Mutating a nanobody against a bacterial acylphosphatase

The target was acylphosphatase from Propionibacterium sp. oral taxon 192.

Target sequence: MGEVRGVRVLVGGRVQGVGFRWSTLHRAEALGLTGWVRNLPDGHVEVLAHGEAAVIDAFVEWLREGPRWAQVRELRVYAVPHDPGLIGFTVR

Starting nanobody, numbered sequentially along the chain: QVQLVESGGGLVQPGGSLRLSCVDSRSDISNNGLNWYRQAPGKERELVAALTVSGRTRYADSVKGRFTISRDNAKNTVYLQMRDLKPEDTAVYYCNLIDLDTLRRLPWGQGTQVTVSS

Predicted structure:
């Protein structure tokens, strides 16, 4: 259906301890993305996602808002090569 | 039921221009990822242009500088302005939206034919 892209996203703000990783998993699964999400020791949430470019765009737009109790103050997006070895979407 | 309706296609000479429109009276496009795809005979449907909720755009390399995606929230309409059209732009063009609240792609419309020939 379109070009496949990968992104690595660093999400900053009040984003840990607010259900962000679980919400991200549910969104990624609904969109059919592969990859993972994890908390970083510095307080960021890191997301790796692969999928169709339009779907990745929608997913990144969701990350800018985050779940209800989150306050996303920073979002940095880096292009990454597609990794066909990733199967499904997981929380790390 | 949500149905996307594309319009504005037609027959045009190389170098010409067309503006495609896509409307869905049932959806509020302001909270959707907005996309235009095209499908030429015998080829897979490919993303041509995308416009995010925050206003970021993405274009296929083959159309950069020639095509512009835009929206008019008052008319709940998505546009694709195509300039300097080439024979390889010949395809059926589809708009498609991804609803950020439901995380579902809206059903595909029937598309609008664009034919570029001398």
């Amino acid at each position: 259906m379109g070009e496949v892209r990968g992104v690595r996203v660093l999400v900053g703000g009040r984003v840990q301890g607010v259900g962000f990783r679980w919400s991200t998993l549910h969104r990624a699964e609904a969109l059919g993305l592969t990859g993972w999400v994890r908390n970083l020791p510095d307080g960021h949430v890191e997301v790796l996602a692969h999928g169709e470019a339009a779907v990745i765009d929608a997913f990144v737009e969701w990350l800018r808002e985050g779940p209800r109790w989150a306050q996303v103050r920073e979002l940095r997006v880096y292009a990454v090569p597609h990794d066909p070895g990733l199967i499904g979407f997981t929380v790390r | 039921q949500v149905q996307l309706v594309e319009s504005g296609g037609g027959l045009v000479q190389p170098g010409g221009s067309l503006r495609l429109s896509c409307v869905d009276s049932r959806s509020d496009i302001s909270n959707n990822g907005l996309n235009w795809y095209r499908q030429a005979p015998g080829k897979e449907r490919e993303l041509v242009a995308a416009l995010t909720v925050s206003g970021r755009t993405r274009y296929a390399d083959s159309v950069k500088g020639r095509f512009t995606i835009s929206r008019d929230n008052a008319k709940n309409t998505v546009y694709l302005q195509m300039r300097d059209l080439k024979p390889e732009d010949t395809a059926v063009y589809y708009c498609n939206l991804i609803d950020l609240d439901t995380l579902r792609r809206l059903p595909w419309g029937q598309g609008t034919q664009v034919t570029v020939s001398s």

The structures and binding changes described here were predicted by computer, and laboratory measurements might tell a different story.

The first variant carried Arg58Val in the nanobody's CDR2 and scored below the starting design, which remained the reference, meaning the best design so far. A long, positively charged side chain had given way to a short, branched, nonpolar one. Neither nanobody could be placed reliably on the target, so no particular contact could be blamed.

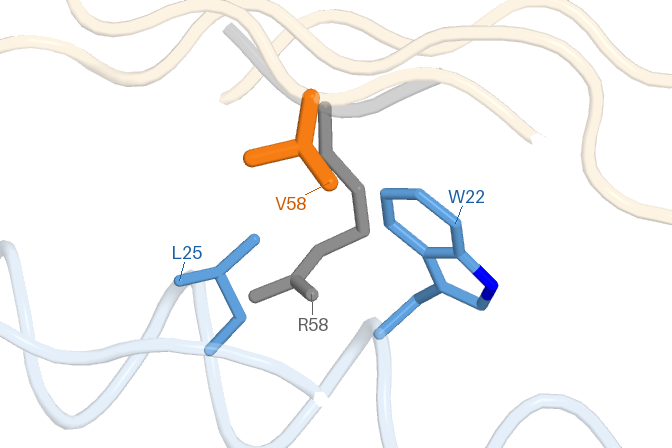
Arg58Val near target Trp22 and Leu25, with the earlier binder overlaid on the variant's pose, the old side chain in gray, the new one in orange and target residues in blue. Each close-up shows one of several predicted models, with close polar atoms joined by dashes; the text follows the consensus of the predictions, so the two can differ.

With Leu34Pro, in CDR1, computed binding went down. Proline restricts the backbone and has no amide hydrogen to donate, so it may have disturbed the local fold. The binding mode was uncertain both before and after the mutation.

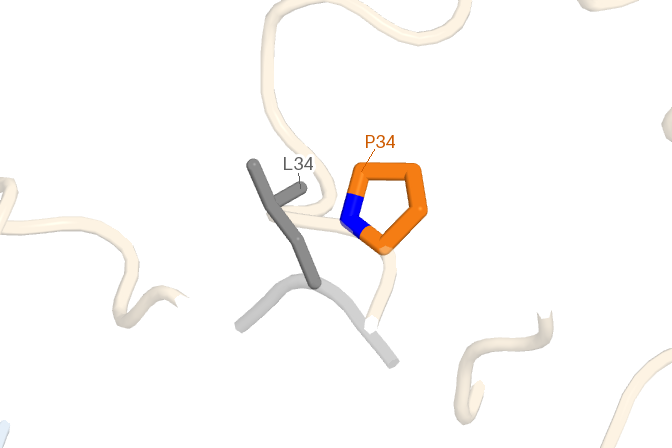
Leu34Pro, with no target residue near enough to be drawn.

Thr52Asn, in CDR2, was predicted to destabilize the complex. Both residues are small and polar, but asparagine lacks threonine's branch next to the backbone and holds its polar atoms farther out. Without a dependable structure for either complex, it was unclear which difference mattered.

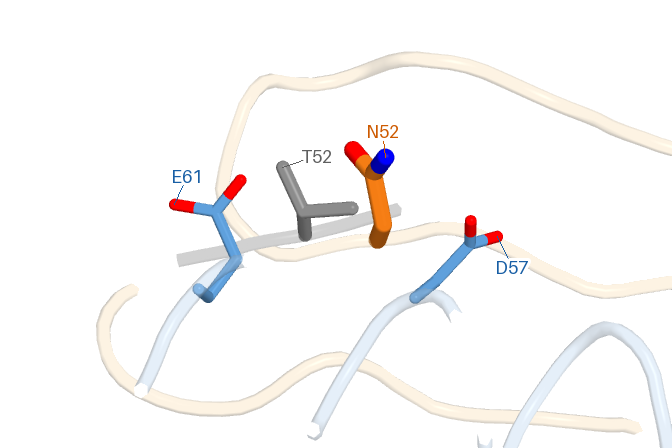
Thr52Asn shown with target Asp57 and Glu61.

The next variant returned to binder position 58 with Arg58Trp, and predicted affinity decreased. The nanobody's placement was still unresolved. Since a large aromatic ring and the small valine had both fallen short, the missing arginine seemed a likelier cause than the size of its replacement.

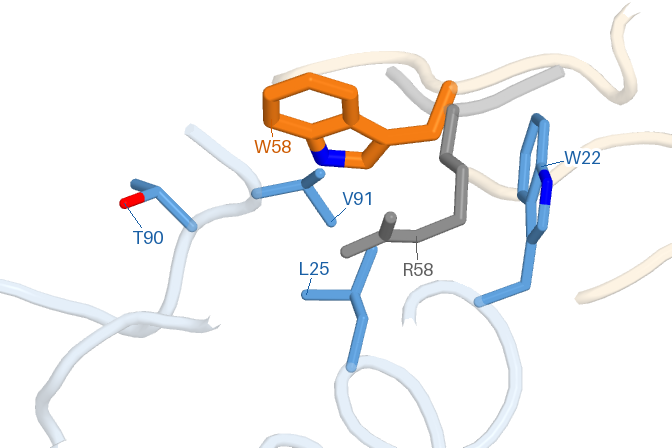
Arg58Trp near target Trp22, Leu25, Thr90 and Val91, with the earlier binder overlaid on the variant's pose.

In CDR3, Arg105Pro scored below the reference. This mutation removed a positive charge and constrained the loop's backbone at the same time. Either could have been costly, and the modelled complexes were too uncertain to separate the two.

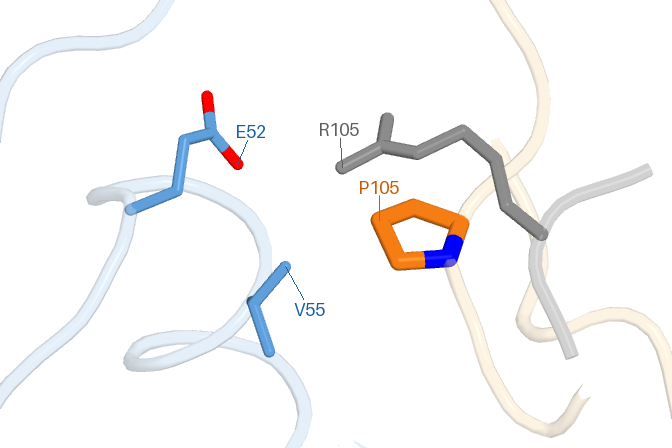
Arg105Pro alongside target Glu52 and Val55.

Computed binding went down with Ser54Ala in CDR2. Alanine is serine without its hydroxyl, so the result hinted that a hydrogen-bonding group was useful here, although neither model was firm enough to identify a partner. The starting sequence stayed as the reference.

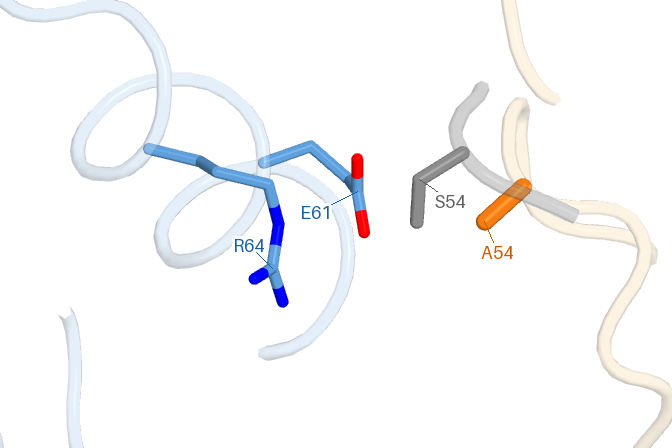
Ser54Ala shown with target Glu61 and Arg64.

Leu103Met, in CDR3, was predicted to stabilize the complex greatly. The nanobody now took up a well-defined position, with its Met103 resting against target Arg27, Leu31 and Trp62, all in helices. Methionine is about as large as leucine but unbranched and more flexible, which may have let it fit among the target's leucine, the indole ring and the nonpolar stem of the arginine. The mutation was kept, and this variant became the reference.

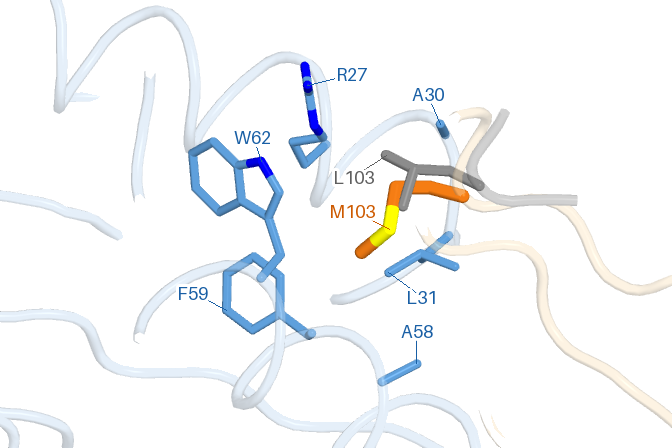
Leu103Met among target Arg27, Ala30, Leu31, Ala58, Phe59 and Trp62.

On that background, the CDR3 mutation Ile98Trp decreased predicted affinity sharply. The binder's Ile98 had lain against target Ala54, Val55 and Ala58, a patch of small nonpolar side chains on a helix. With tryptophan, the nanobody no longer had a reliable placement. The bulky ring probably could not fit where the two proteins approached so closely.

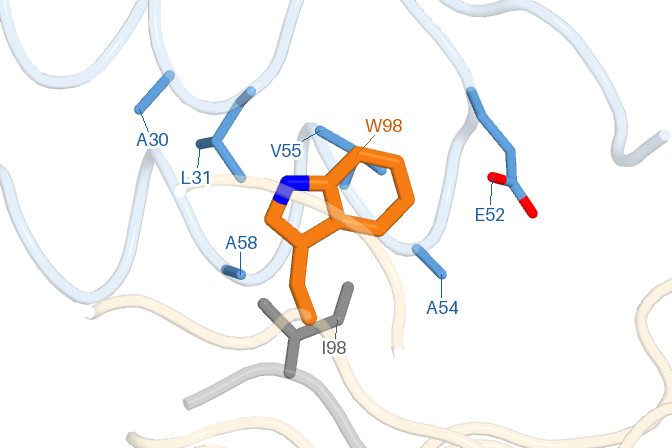
Ile98Trp overlaid on the earlier pose, with target Ala30, Leu31, Glu52, Ala54, Val55 and Ala58.

Arg56Tyr, in CDR2, scored far below the reference. The binder's Arg56 had been close to target Arg64, and removing one of two neighboring positive charges would ordinarily ease repulsion. Instead, the whole binding mode became uncertain. The old contact did not explain this loss, a reminder that a residue with an awkward neighbor can still be worth keeping.

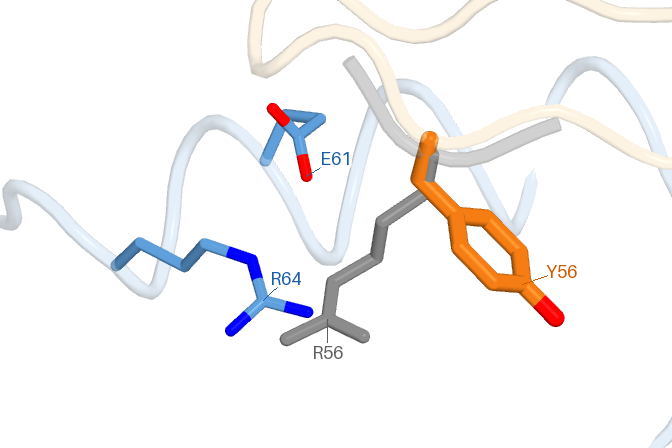
Arg56Tyr overlaid on the earlier pose, near target Glu61 and Arg64.

Arg58Met, in the same loop, was predicted to destabilize the complex severely. In the reference, binder Arg58 formed a salt bridge with target Asp57 while touching the similarly charged target Arg5. Methionine kept much of the length but none of the charge, and the variant could not be positioned with confidence. The attraction to Asp57 apparently outweighed any repulsion from Arg5.

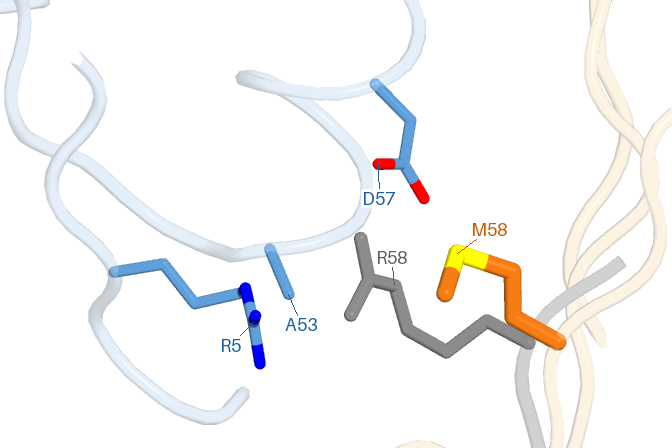
Arg58Met overlaid on the earlier pose, near target Arg5, Ala53 and Asp57.

With Arg56Ser in CDR2, predicted affinity decreased. The short serine avoided the charge pairing with target Arg64 but found no lasting partner of its own, and elsewhere binder Ile98 lost contact with target Ala54. The penalty was milder than with tyrosine. Together, the two variants suggested that arginine's reach or charge was useful here, perhaps because the acidic target Glu61 lay nearby.

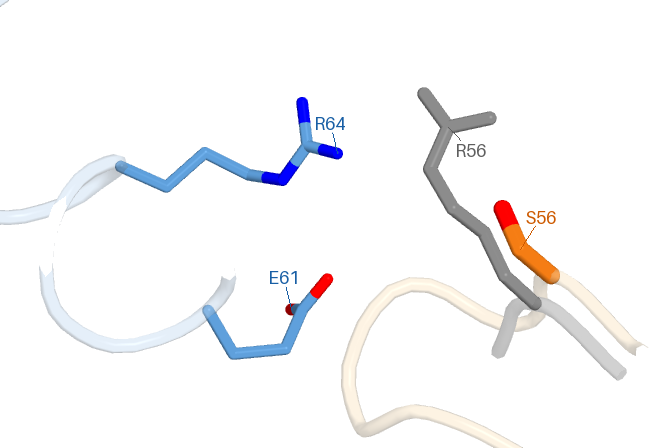
Arg56Ser shown with target Glu61 and Arg64.

Arg105Lys, in CDR3, brought computed binding down. The binder's arginine had made a salt bridge with target Glu52, and lysine made one too, so the contacts alone did not account for the difference. Arginine's flat guanidinium group can engage a carboxylate more extensively than lysine's amine, which may have suited this site better.

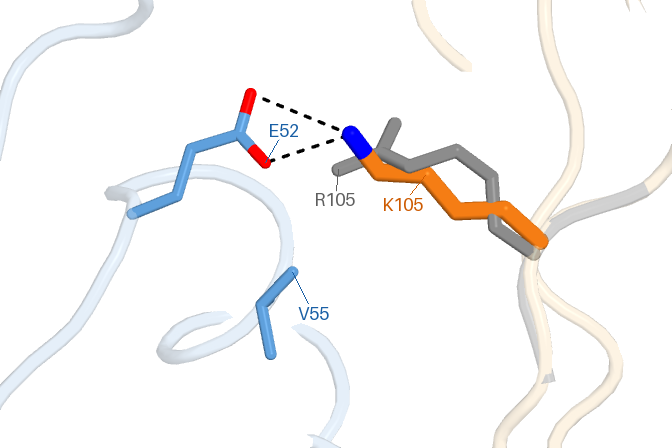
Arg105Lys alongside target Glu52 and Val55.

Gly33Gln, in CDR1, increased predicted affinity. Glycine had made no consistent contact, whereas glutamine hydrogen-bonded to the backbone of target Ala54 and Ala58 and leaned against Asp57 and Ala58. Elsewhere, binder Arg58 gained contact with target Ala53, while binder Ile98 lost it with Ala54. The gain plausibly came from spanning an empty space with an amide, which can bond to the main chain even where the target's side chains offer no polar group. The new reference carried Gly33Gln/Leu103Met.

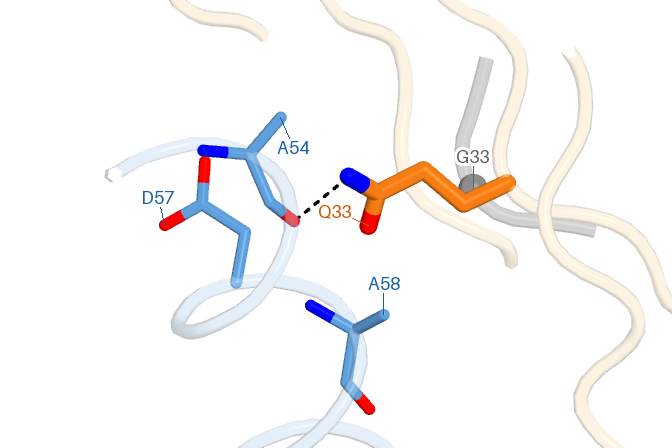
Gly33Gln beside target Ala54, Asp57 and Ala58.

The CDR3 charge reversal Arg105Asp scored far below this reference. The salt bridge to target Glu52 disappeared, and the short, acidic aspartate held no persistent contact with the target. Taken with the proline and lysine results, this suggested that the position needed a long, positively charged side chain, with arginine the best of those tried.

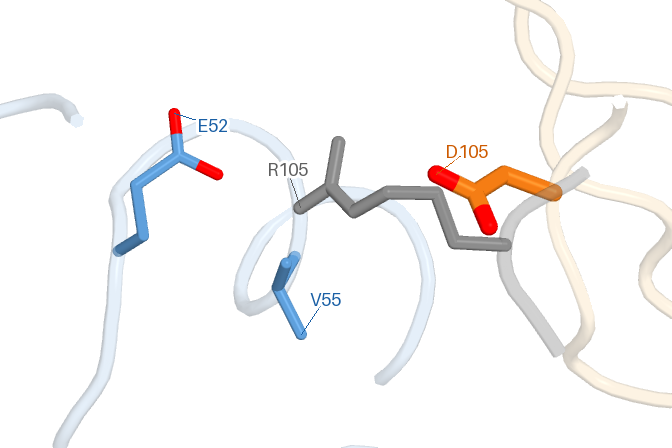
Arg105Asp shown with target Glu52 and Val55.

With Leu100His, also in CDR3, computed binding went up. Leucine had touched target Ala58 and Glu61, while histidine lay against Glu61 and Trp62 and formed a hydrogen bond to Glu65. A ring that is both aromatic and polar seemed a better match for a tryptophan flanked by acidic residues than a purely hydrocarbon side chain.

The surrounding contacts shifted too, so the benefit may not have been entirely local. Binder Thr52 gained a hydrogen bond to target Glu61, binder Val53 came against that same glutamate, and binder Ile98 reached target Leu31. In exchange, the backbone hydrogen bond between binder Ser54 and target Glu61 was lost, as was the packing of binder Gln33 and Arg58 against target Asp57 and Arg5, respectively. Leu100His joined the two earlier mutations in the reference.

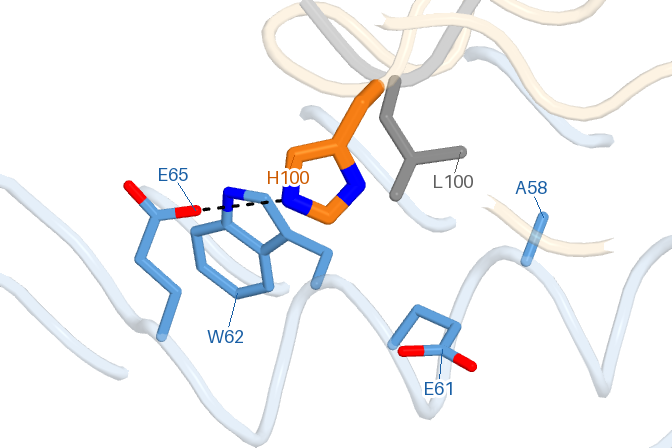
Leu100His among target Ala58, Glu61, Trp62 and Glu65.

Arg58Met was then tried on this updated background, and predicted affinity again decreased steeply. The binder's arginine had touched target Ala53 and paired with Asp57, despite the nearby charge of target Arg5. This time the methionine variant had a defined interface, in which Met58 merely rested against Asp57. New packing between binder His100 and target Glu65 did not compensate. Valine, tryptophan and methionine had now all lost to arginine here, consistent with a need for its charge.

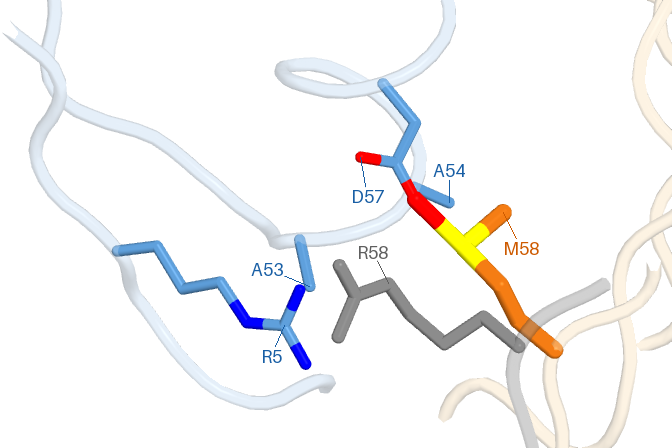
Arg58Met shown with target Arg5, Ala53, Ala54 and Asp57.

Thr52Asp, in CDR2, was predicted to destabilize the complex strongly. Threonine had both touched and hydrogen-bonded to target Glu61. Aspartate stayed in contact but lost the bond and set one negative charge beside another, a likely source of the large penalty. Neutral asparagine had also scored lower in the starting design, so threonine's shape and hydroxyl probably mattered as well.

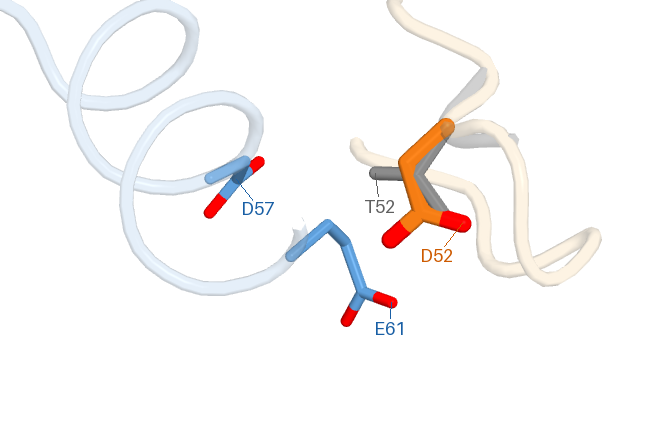
Thr52Asp beside target Asp57 and Glu61.

Asp101Asn, in CDR3, left computed binding about the same. The neutral amide removed a close approach of like charges with target Glu65, and the backbone hydrogen bond with target Arg27 persisted. That repulsion was presumably weak, and the hydrogen bond seemed indifferent to the swap. The mutation was not carried forward.

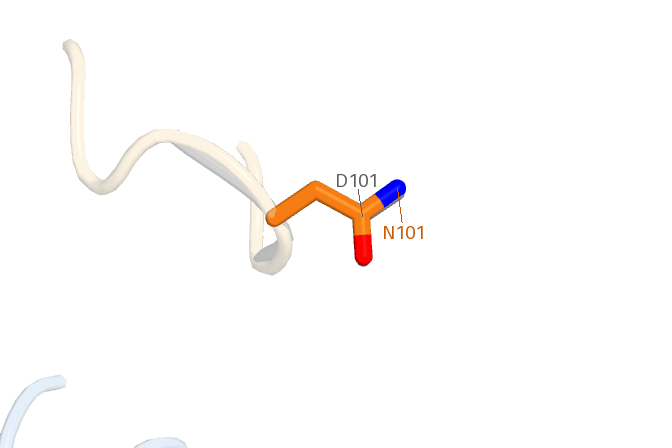
Asp101Asn, with no target residue within drawing distance.

The best design overall was Gly33Gln/Leu100His/Leu103Met, which scored far above the starting nanobody and had a confidently modelled interface.

Final sequence: QVQLVESGGGLVQPGGSLRLSCVDSRSDISNNQLNWYRQAPGKERELVAALTVSGRTRYADSVKGRFTISRDNAKNTVYLQMRDLKPEDTAVYYCNLIDHDTMRRLPWGQGTQVTVSS

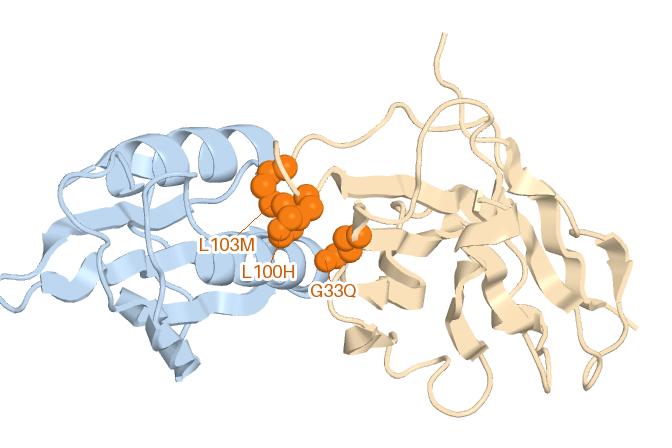
The whole final complex, with the target in pale blue, the binder in pale orange and the side chains of Gly33Gln/Leu100His/Leu103Met as orange spheres.

The predictions favored a binder that covered the nonpolar patch on the target's helices with side chains of moderate size. Flexible Met103 lay against target Arg27, Leu31, Ala58 and Trp62, and Ile98 against Leu31 and Ala58. Beside them, the preferred binder residues could both pack and hydrogen-bond: Gln33 reached the target backbone at Ala54 and Ala58, and His100 met target Glu61, Trp62 and Glu65. Framework residues Tyr37, Arg45 and Leu47 contacted target Glu52, Met1 and Ala54, respectively, but were never varied.

The target's acidic residues were best served by positive charges and hydroxyls. In the final model, binder Arg105, Arg58 and Arg56 formed salt bridges with target Glu52, Asp57 and Glu61, respectively, and binder Thr52 and Ser54 hydrogen-bonded to Glu61. The predictions argued against replacing those arginines, even with lysine at 105, and against acidic residues at binder positions 52 and 105 or a bulky ring at 98. With less structural support, they also disfavored proline at 34 or 105 and the loss of the hydroxyl at 52 or 54.